# Mutating a nanobody against a YCII-related domain protein

The target is a YCII-related domain-containing protein from Pseudonocardiaceae.

Target sequence: MKYLMLAYTNAQAWQDTQANWDPNAPLPADVQAACDFYEQLGKELTESGEFVSTEGLADPSHTKTIRKRPGGPEVTDGPYAEVKEVLASYAIIDCESYDRAAEIGARIADAVGDTIEIRPIMDAFGAPDL

Starting nanobody, numbered sequentially along its chain: QVQLQESGGGLVQPGGSLRLSCAASGFTLGDFSVSWVRQAPGEGREWVSSIRSGTDTTYYADSVKGRFTIARDNVKNTLYLLMDSLKSDDTAVYYCARGLFLSPFPSWGQGTQVTVSS

Structure prediction before any mutation:
């Protein structure tokens, strides 16, 4: 079954990492360790056939939020959830069980400290495909 | 070992052409969305072009649209940027970048210098 995974990270830490990009300088040790973990996990999921797709998202300042309001839709800049954590990336995995998907999410949260949200992707008839 | 290695930069006259390459090793390039990004002296990074995983849809910055072409060769595991009608404003270090699984951090190459001089 396919599962949507959403990674939320600390907004300030993400902004600081992006602002300090220098391909000619060593990464901070914790950033490098996170990248090594993500690389290894991607390899494992490719080899197991569980990898489907992944994308990183642009800086949250490029977000538009659209809401229904009296008099018509309102468009505002900025993420819908404006607290200290921001949506940074997503992935789709194809696992044998929800427990397996949660195990993968727990490994990520434990290794890099992001908050991981997981939800099954419904098939065309609205039923889980086991 | 996982690597991205850019090459093909150099000196060229305005109106000239170059082909940049980004050789990937240790992973399958086609499984990820990949991008070209450039940085001119004293300036910030500027996104140039991307190609998506899955659909292979291509995207271009307005400044290069119609002049640059991004392409991926899955047999050679290599990303290309074909640059035509080069201008002095195209002078920069060009980097290839790709995302990691569920990571906010991209993986970057070392860069290749492109210089367009009269």
């Amino acid at each position: 079954m396919k599962y949507l995974m959403l990674a939320y990270t600390n907004a300030q830490a993400w902004q600081d990492t992006q602002a300090n990009w220098d391909p000619n300088a060593p990464l901070p040790a914790d950033v490098q360790a996170a990248c090594d973990f993500y690389e290894q996990l991607g390899k494992e999921l490719t080899e197991s056939g569980e990898f489907v797709s992944t994308e990183g998202l642009a800086d949250p300042s490029h977000t538009k939020t659209i809401r229904k309001r009296p008099g018509g839709p309102e468009v505002t800049d900025g993420p819908y959830a404006e607290v200290k954590e921001v949506l940074a990336s997503y992935a789709i995995i194809d696992c044998e069980s929800y427990d397996r998907a949660a195990e993968i999410g727990a490994r990520i949260a434990d290794a890099v400290g992001d908050t991981i949200e997981i939800r099954p992707i419904m098939d065309a008839f609205g039923a889980p495909d086991l | 070992q996982v690597q991205l290695q850019e090459s093909g930069g150099g000196l060229v006259q305005p109106g000239g052409s170059l082909r940049l390459s980004c050789a990937a090793s240790g992973f399958t390039l086609g499984d990820f969305s990949v991008s070209w990004v450039r940085q001119a002296p004293g300036e910030g990074r500027e996104w140039v072009s991307s190609i998506r995983s899955g659909t292979d849809t291509t995207y271009y910055a307005d400044s290069v649209k119609g002049r640059f072409t991004i392409a991926r060769d899955n047999v050679k595991n290599t990303l290309y940027l074909l640059m035509d009608s080069l201008k002095s404003d195209d002078t920069a270090v060009y980097y290839c970048a790709r995302g990691l699984f569920l990571s906010p951090f991209p993986s970057w190459g070392q860069g290749t210098q492109v210089t367009v001089s009269s």

Every structure and binding verdict here comes from computation, not from experiment.

## 1. F105Y

In the nanobody's CDR3 loop, Phe105 rests against target Thr17, Val31 and Cys35. The mutation adds a hydroxyl to its ring.

By the model, this variant is more likely to bind, so it becomes the template, the design that later variants build on and are compared with. Tyr105 keeps Thr17 and Cys35 but loses Val31, which does not explain the gain.

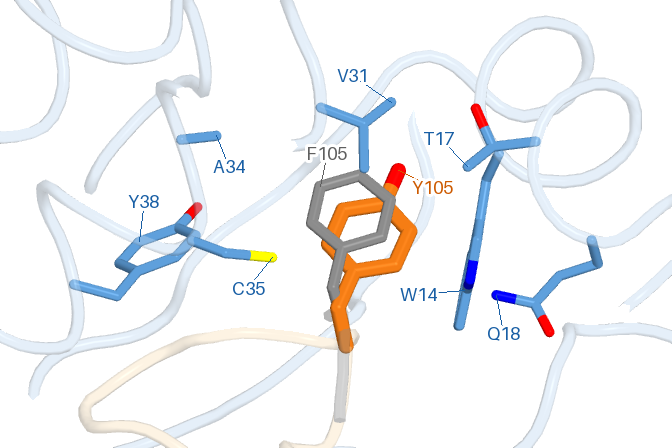
F105Y, with the old side chain gray, the new one orange, and target residues including Thr17, Val31 and Cys35 blue. Only one of the repeated predictions is pictured each time, with dashes for its possible hydrogen bonds; the text follows the consensus of the predictions, so the two can differ.

## 2. F101Y/P104T

Also in CDR3, Phe101 nestles among target Leu41, Gly42, Leu45, Phe51, Thr54, Ala91 and Ile93, while Pro104 touches target Trp14 and Ala88. Both replacements bring a hydroxyl.

The model rates the pair far less likely to bind and finds no reliable pose. Burying a hydroxyl in Phe101's greasy pocket may be costly, though either mutation could be responsible.

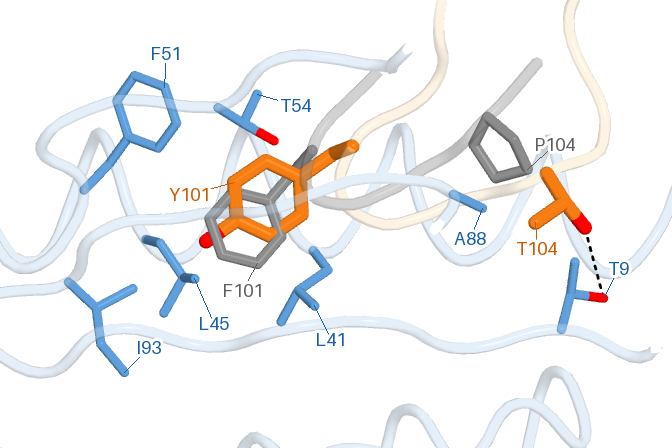
F101Y/P104T with target Leu41, Leu45, Phe51 and Ala88.

## 3. S33R/L102Y

Ser33 in CDR1 hydrogen-bonds to target Glu55. Leu102 in CDR3 lies against target Met5, Ala7, Ser89, Tyr90 and Ala91, and its backbone hydrogen-bonds to Thr54 and Ser89.

Binding is predicted to be far less likely, with no dependable complex to inspect. Arginine might seem a natural partner for glutamate, but both replacements are larger and may crowd the target's strands.

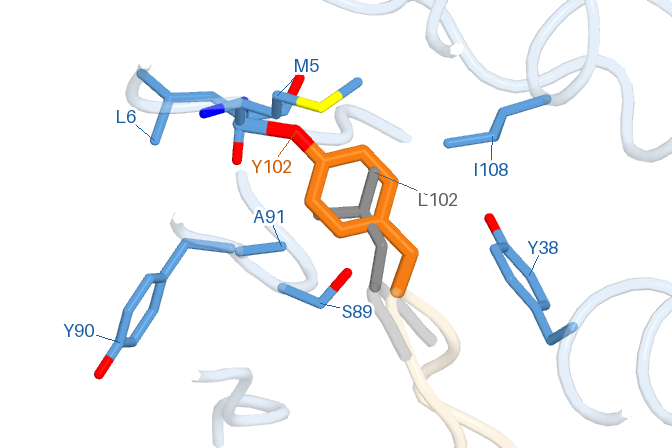
L102Y beside target Met5, Tyr38, Ser89 and Ala91.

## 4. S33E/F101Y

Glutamate replaces binder Ser33 next to target Glu55, and tyrosine again replaces binder Phe101 in the hydrophobic pocket.

This variant is far less likely to bind, according to the model, which cannot place it with confidence. Repulsion between the glutamates and a buried hydroxyl are both plausible causes.

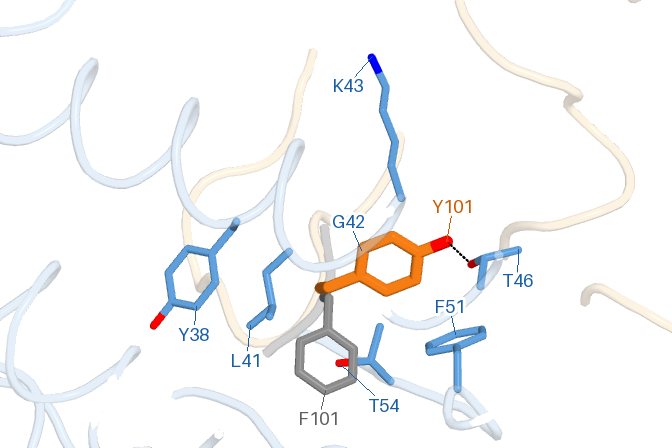
F101Y among target Leu41, Gly42, Phe51 and Thr54.

## 5. F101Y/Y105L

The same pocket mutation comes with leucine in place of binder Tyr105, whose ring touches target Thr17 and Cys35.

The computed chance of binding falls sharply, and the pose is uncertain. F101Y is the common thread with variants 2 and 4, making it the leading suspect, although it is not tested alone.

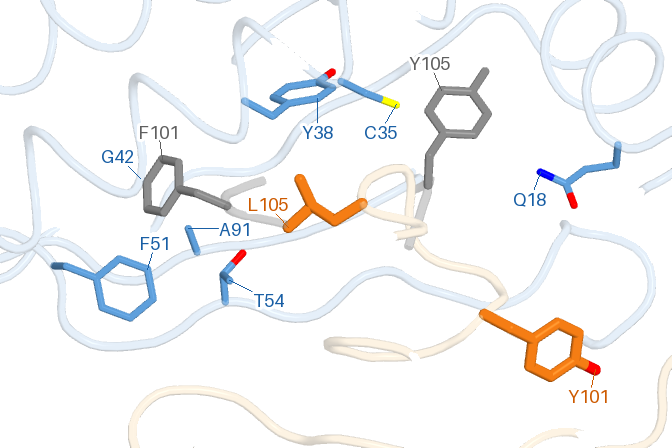
F101Y/Y105L overlaid on the template's pose, with target Cys35, Tyr38 and Phe51.

## 6. D31G/L102W

Asp31 in CDR1, which touches target Phe51, loses its side chain. Binder Leu102, over target Met5 and Ala91, becomes tryptophan.

The model finds binding far less likely and offers no trustworthy arrangement. The indole may be too bulky for leucine's site, and glycine may loosen CDR1.

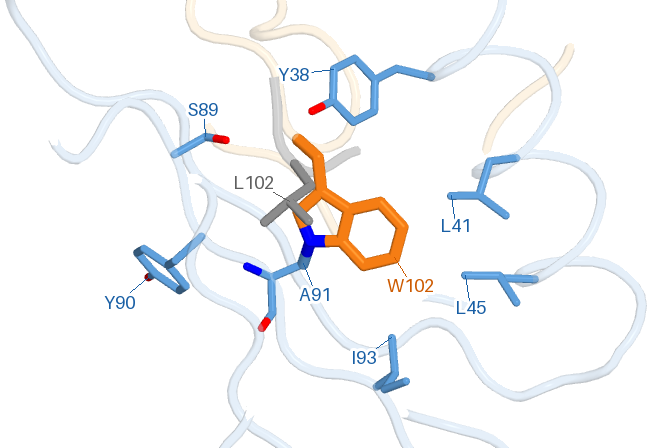
L102W near target Tyr38, Leu41, Ala91 and Ile93.

## 7. F101Y/L102V

Neighboring binder residues change together: Phe101, in the pocket by target Leu45, and Leu102, on the strands bearing target Ala7 and Ser89.

The result is far less likely to bind in the model, and its position is unresolved. The shorter valine may leave a gap, but F101Y could account for the drop by itself.

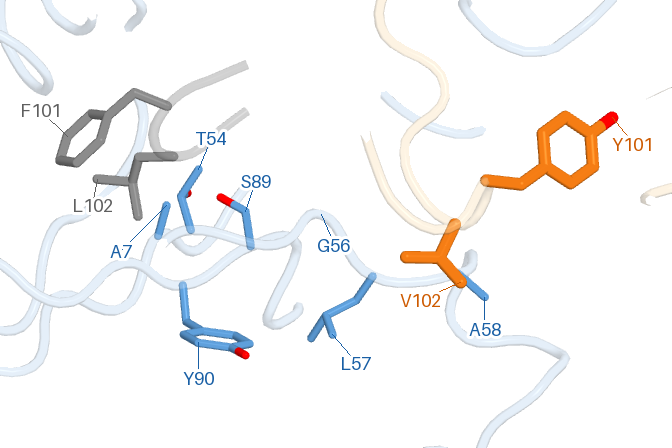
F101Y/L102V overlaid on the template's pose, with target Ala7, Thr54 and Ser89.

## 8. S33Y/L102R

Binder Ser33, the partner of target Glu55, becomes tyrosine. Arginine replaces binder Leu102 against target Met5, Ala7 and Ala91.

By the model, this pair is far less likely to bind, and no convincing complex emerges. A charge probably suits that nonpolar patch poorly, and a ring may not fit where serine does.

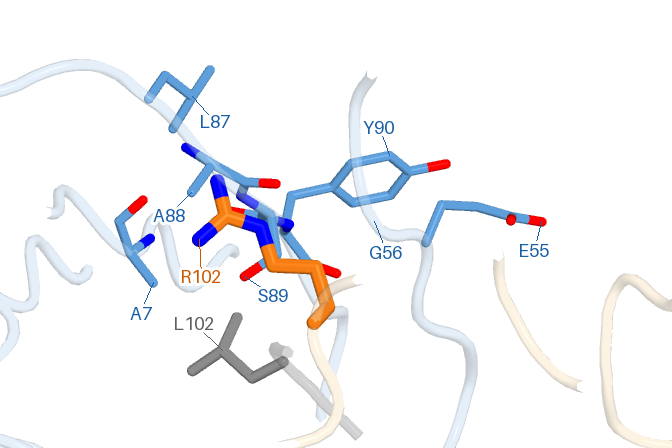
L102R overlaid on the template's pose, with target Ala7, Glu55 and Ser89.

## 9. L102M/P104V

Both swaps preserve nonpolar character. Binder Leu102, on the target's strands, becomes methionine, and binder Pro104, by target Trp14 and Ala88, becomes valine.

The model judges this variant less likely to bind, so the template stays. Met102 keeps the backbone hydrogen bonds and reaches target Leu6 and Tyr38, but no longer packs against Ser89. Val104 retains proline's partners. Elsewhere, binder Phe101 picks up target Tyr38, while binder Phe32 loses target Phe51. That loss or methionine's flexibility may matter, but the contacts give no clear answer.

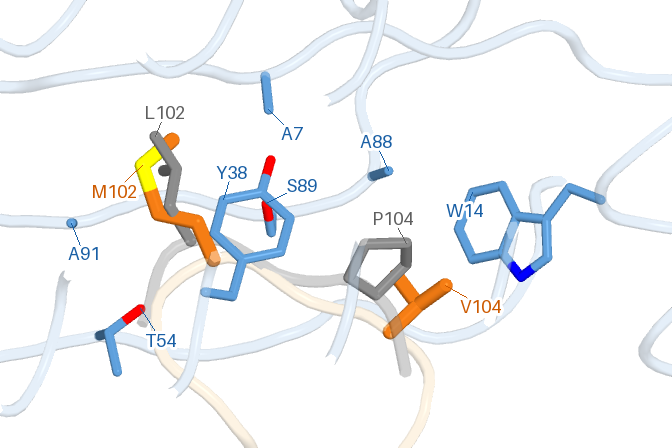
L102M/P104V with target Ala7, Trp14, Tyr38 and Ala88.

## 10. L102S/Y105Q

Serine replaces binder Leu102, which covers target Met5 and Ala7. Glutamine replaces binder Tyr105, which meets target Thr17 and Cys35.

Binding becomes far less likely in the prediction, with no well-defined pose. Both mutations remove nonpolar surface, probably leaving too little to bury against the target.

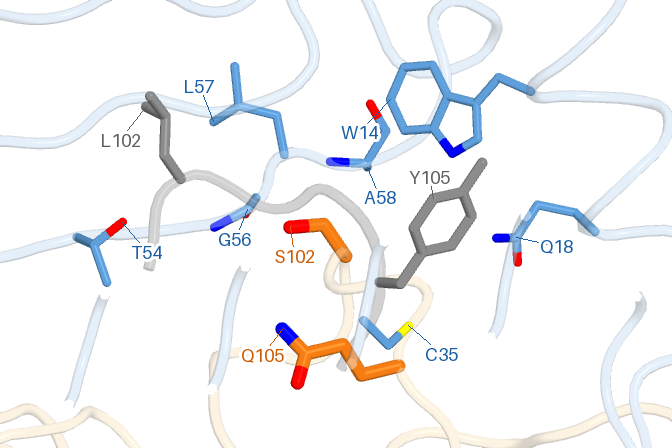
L102S/Y105Q overlaid on the template's pose, with target Trp14, Cys35 and Thr54.

## 11. D31N/S103V

Binder Asp31, beside target Phe51, loses its charge. In CDR3, Ser103, which touches target Tyr38, becomes valine.

The model considers the combination far less likely to bind and cannot settle on a placement. Valine branches close to the backbone and might distort the loop, though the lost charge could also contribute.

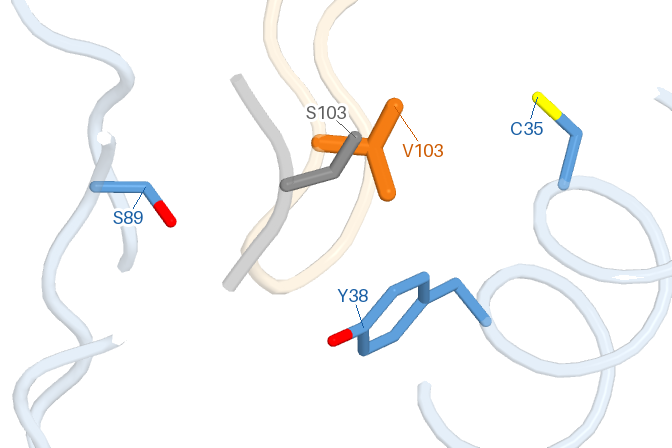
S103V beside target Cys35, Tyr38 and Ser89.

## 12. S103P/Y105F

Proline replaces binder Ser103 against target Tyr38, and binder Tyr105, by target Thr17 and Cys35, returns to phenylalanine.

This variant comes out far less likely to bind, without a credible modelled complex. The starting design docks with Phe105 and differs only at position 103, which points to proline. It restricts the backbone and removes an amide hydrogen, possibly upsetting the hydrogen bonds of neighboring Leu102.

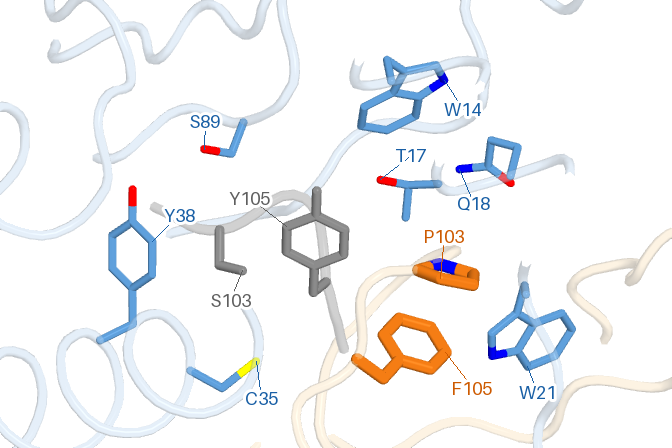
S103P/Y105F with target Thr17, Cys35, Tyr38 and Ser89.

## 13. F32Y/P104G

Phe32 in CDR1, lying against target Phe51 and Thr54, gains a hydroxyl. Binder Pro104, next to target Trp14 and Ala88, becomes glycine.

The pair is more likely to bind, by the model, and both mutations join the template. Tyr32 keeps Phe51 but drops Thr54, Gly104 only grazes target Trp14, Ala88 and Ser89, and binder Tyr105 now reaches target Leu27. Removing proline may let CDR3 settle more comfortably, but the credit cannot be assigned to either mutation.

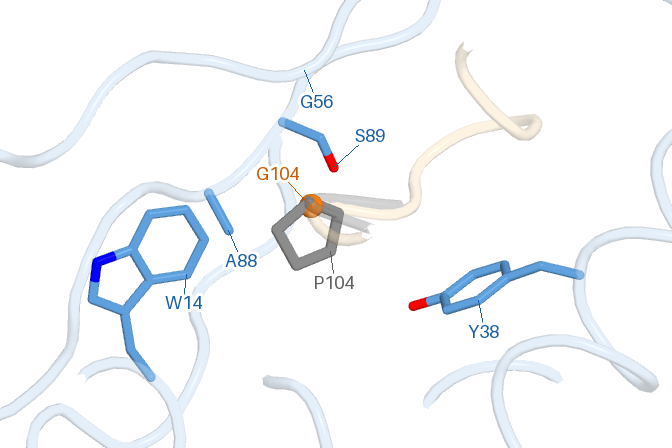
P104G near target Trp14, Ala88 and Ser89.

## 14. S33T/Y105W

Binder Ser33, hydrogen-bonded to target Glu55, gains a methyl group. Binder Tyr105, now against target Leu27 and Cys35, grows into tryptophan.

Conservative as these swaps look, they make binding far less likely in the model and leave the pose in doubt. Space may be tight at either position.

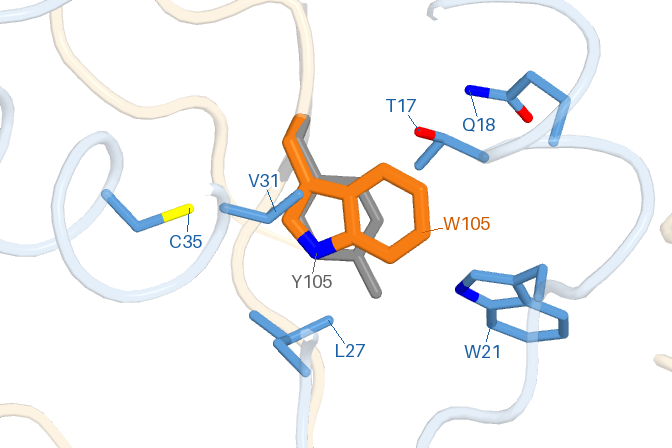
Y105W among target Trp21, Leu27, Val31 and Cys35.

## 15. G99R/S103Y

Two small CDR3 residues become large ones. Gly99 has no consistent contact with the target, and Ser103 touches target Tyr38.

The model makes this variant more likely to bind, and it takes over as the template. Arg99 lies against target Glu55 and Gly56. Tyr103 spreads over target Ala34, Cys35 and Tyr38, and its backbone hydrogen-bonds to target Ser89 as binder Leu102 loses that bond. Binder Gln39 gains target Trp21, while binder Leu100 and Tyr105 lose target Tyr38 and Cys35, respectively.

A ring covering the helix and a positive charge near Glu55 could each help. Tyrosine's fit also suggests that size was not the problem for valine or proline at 103.

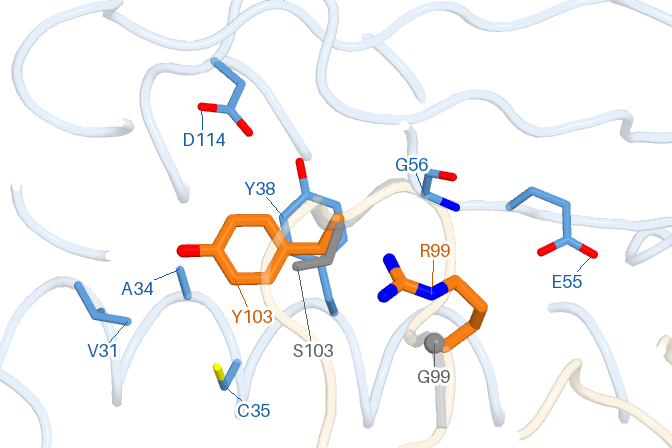
G99R/S103Y with target Ala34, Cys35, Tyr38, Glu55 and Gly56.

## 16. G54R/G104S

Gly54 in CDR2, which makes no lasting target contact, becomes arginine. Binder Gly104, just brushing target Trp14, Ala88 and Ser89, becomes serine.

Binding is more likely by the model's estimate, and both mutations carry forward. Arg54 leans on target Val52 and hydrogen-bonds to its backbone. Ser104 meets target Trp14 and Thr17 and hydrogen-bonds to the backbone of Ala88. In the framework, Arg45 trades its hydrogen bond to target Gln18 for one to the Trp21 backbone, and shifts its packing from Trp21 to Asn20 and Pro23. Binder Gln39 lets go of Trp21.

The new bonds to the target's backbone plausibly explain the gain, though neither mutation is isolated.

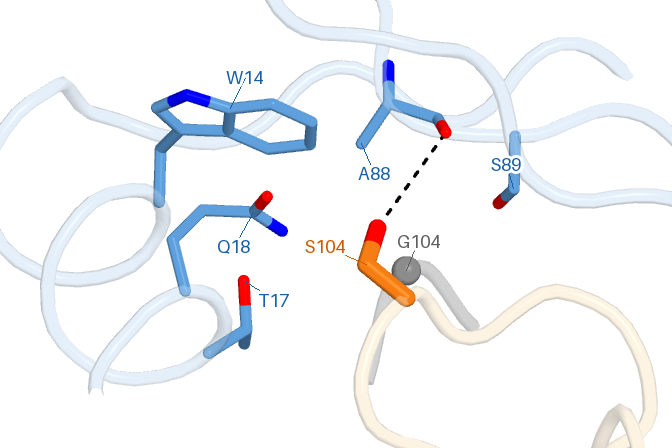
G104S beside target Trp14, Thr17 and Ala88.

## 17. S33K/F101K

Lysine replaces both binder Ser33, the partner of target Glu55, and binder Phe101, still surrounded by target Leu41, Leu45, Phe51 and Ile93.

The predicted likelihood of binding drops steeply, and no reliable pose remains. Trading a buried ring for a charge probably costs more than any attraction to Glu55 could repay.

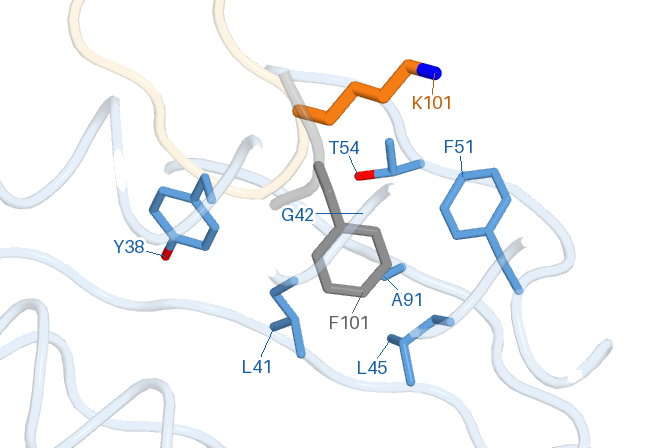
F101K among target Leu41, Leu45, Phe51 and Ala91.

## 18. F101W/L102F

Binder Phe101 becomes tryptophan in the hydrophobic pocket. Phenylalanine replaces binder Leu102, which in this template touches target Tyr38 as well as the strands and again has backbone bonds to both Thr54 and Ser89.

By the model, this variant is far less likely to bind, with no clear docking position. Both residues stay hydrophobic but grow, suggesting that shape matters here as well as greasiness.

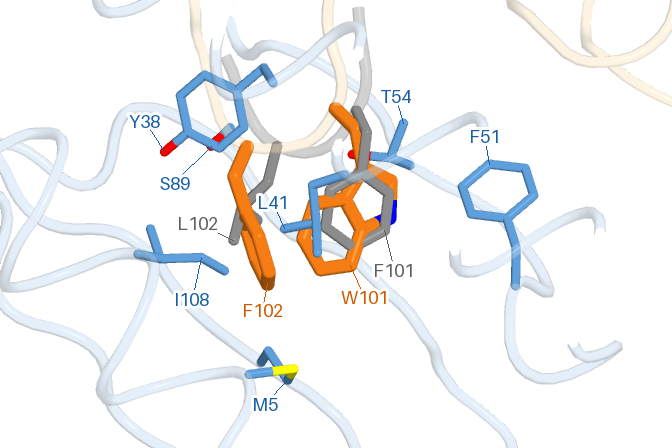
F101W/L102F with target Met5, Tyr38, Leu41 and Phe51.

## What this target wants from a binder

The best design is variant 16, carrying F32Y/G54R/G99R/S103Y/P104S/F105Y relative to the start. The model finds it far more likely to bind than the starting nanobody, with moderate confidence in the predicted interface.

Final sequence: QVQLQESGGGLVQPGGSLRLSCAASGFTLGDYSVSWVRQAPGEGREWVSSIRSRTDTTYYADSVKGRFTIARDNVKNTLYLLMDSLKSDDTAVYYCARRLFLYSYPSWGQGTQVTVSS

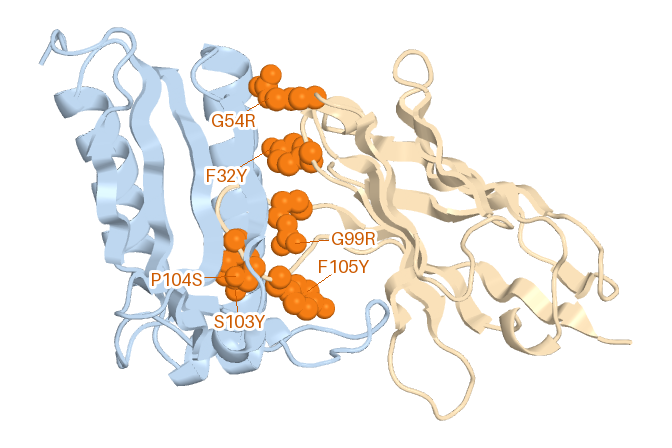
The final complex, with the target pale blue, the binder pale orange, and side chains that differ from the start as orange spheres.

The predictions favor a closely fitted hydrophobic core in CDR3. Binder Phe101 fills the pocket around target Leu41, Leu45, Phe51 and Ile93, while binder Leu102 covers target Met5, Ala7 and Ala91 and makes backbone hydrogen bonds to Thr54 and Ser89. Every variant that alters either residue fares worse, as does every one that alters binder Ser33, although all of these carry a second mutation.

Around that core, the model prefers tyrosines at binder positions 103 and 105, against the helical surface near target Cys35, and a small residue at 104, where serine can reach the target's backbone. Binder Asp31 and Tyr32 cover target Phe51. Arginines suit the rim: binder Arg52 and Arg98 form salt bridges with target Glu55 and Glu39, respectively, Arg99 lies beside Glu55, and Arg54 bonds to the backbone of target Val52.

The predictions argue against polar, charged or bulkier side chains at binder positions 101 and 102, against replacing Ser33, and against proline, and perhaps valine, at 103. They favor keeping the core intact and adding contacts around it.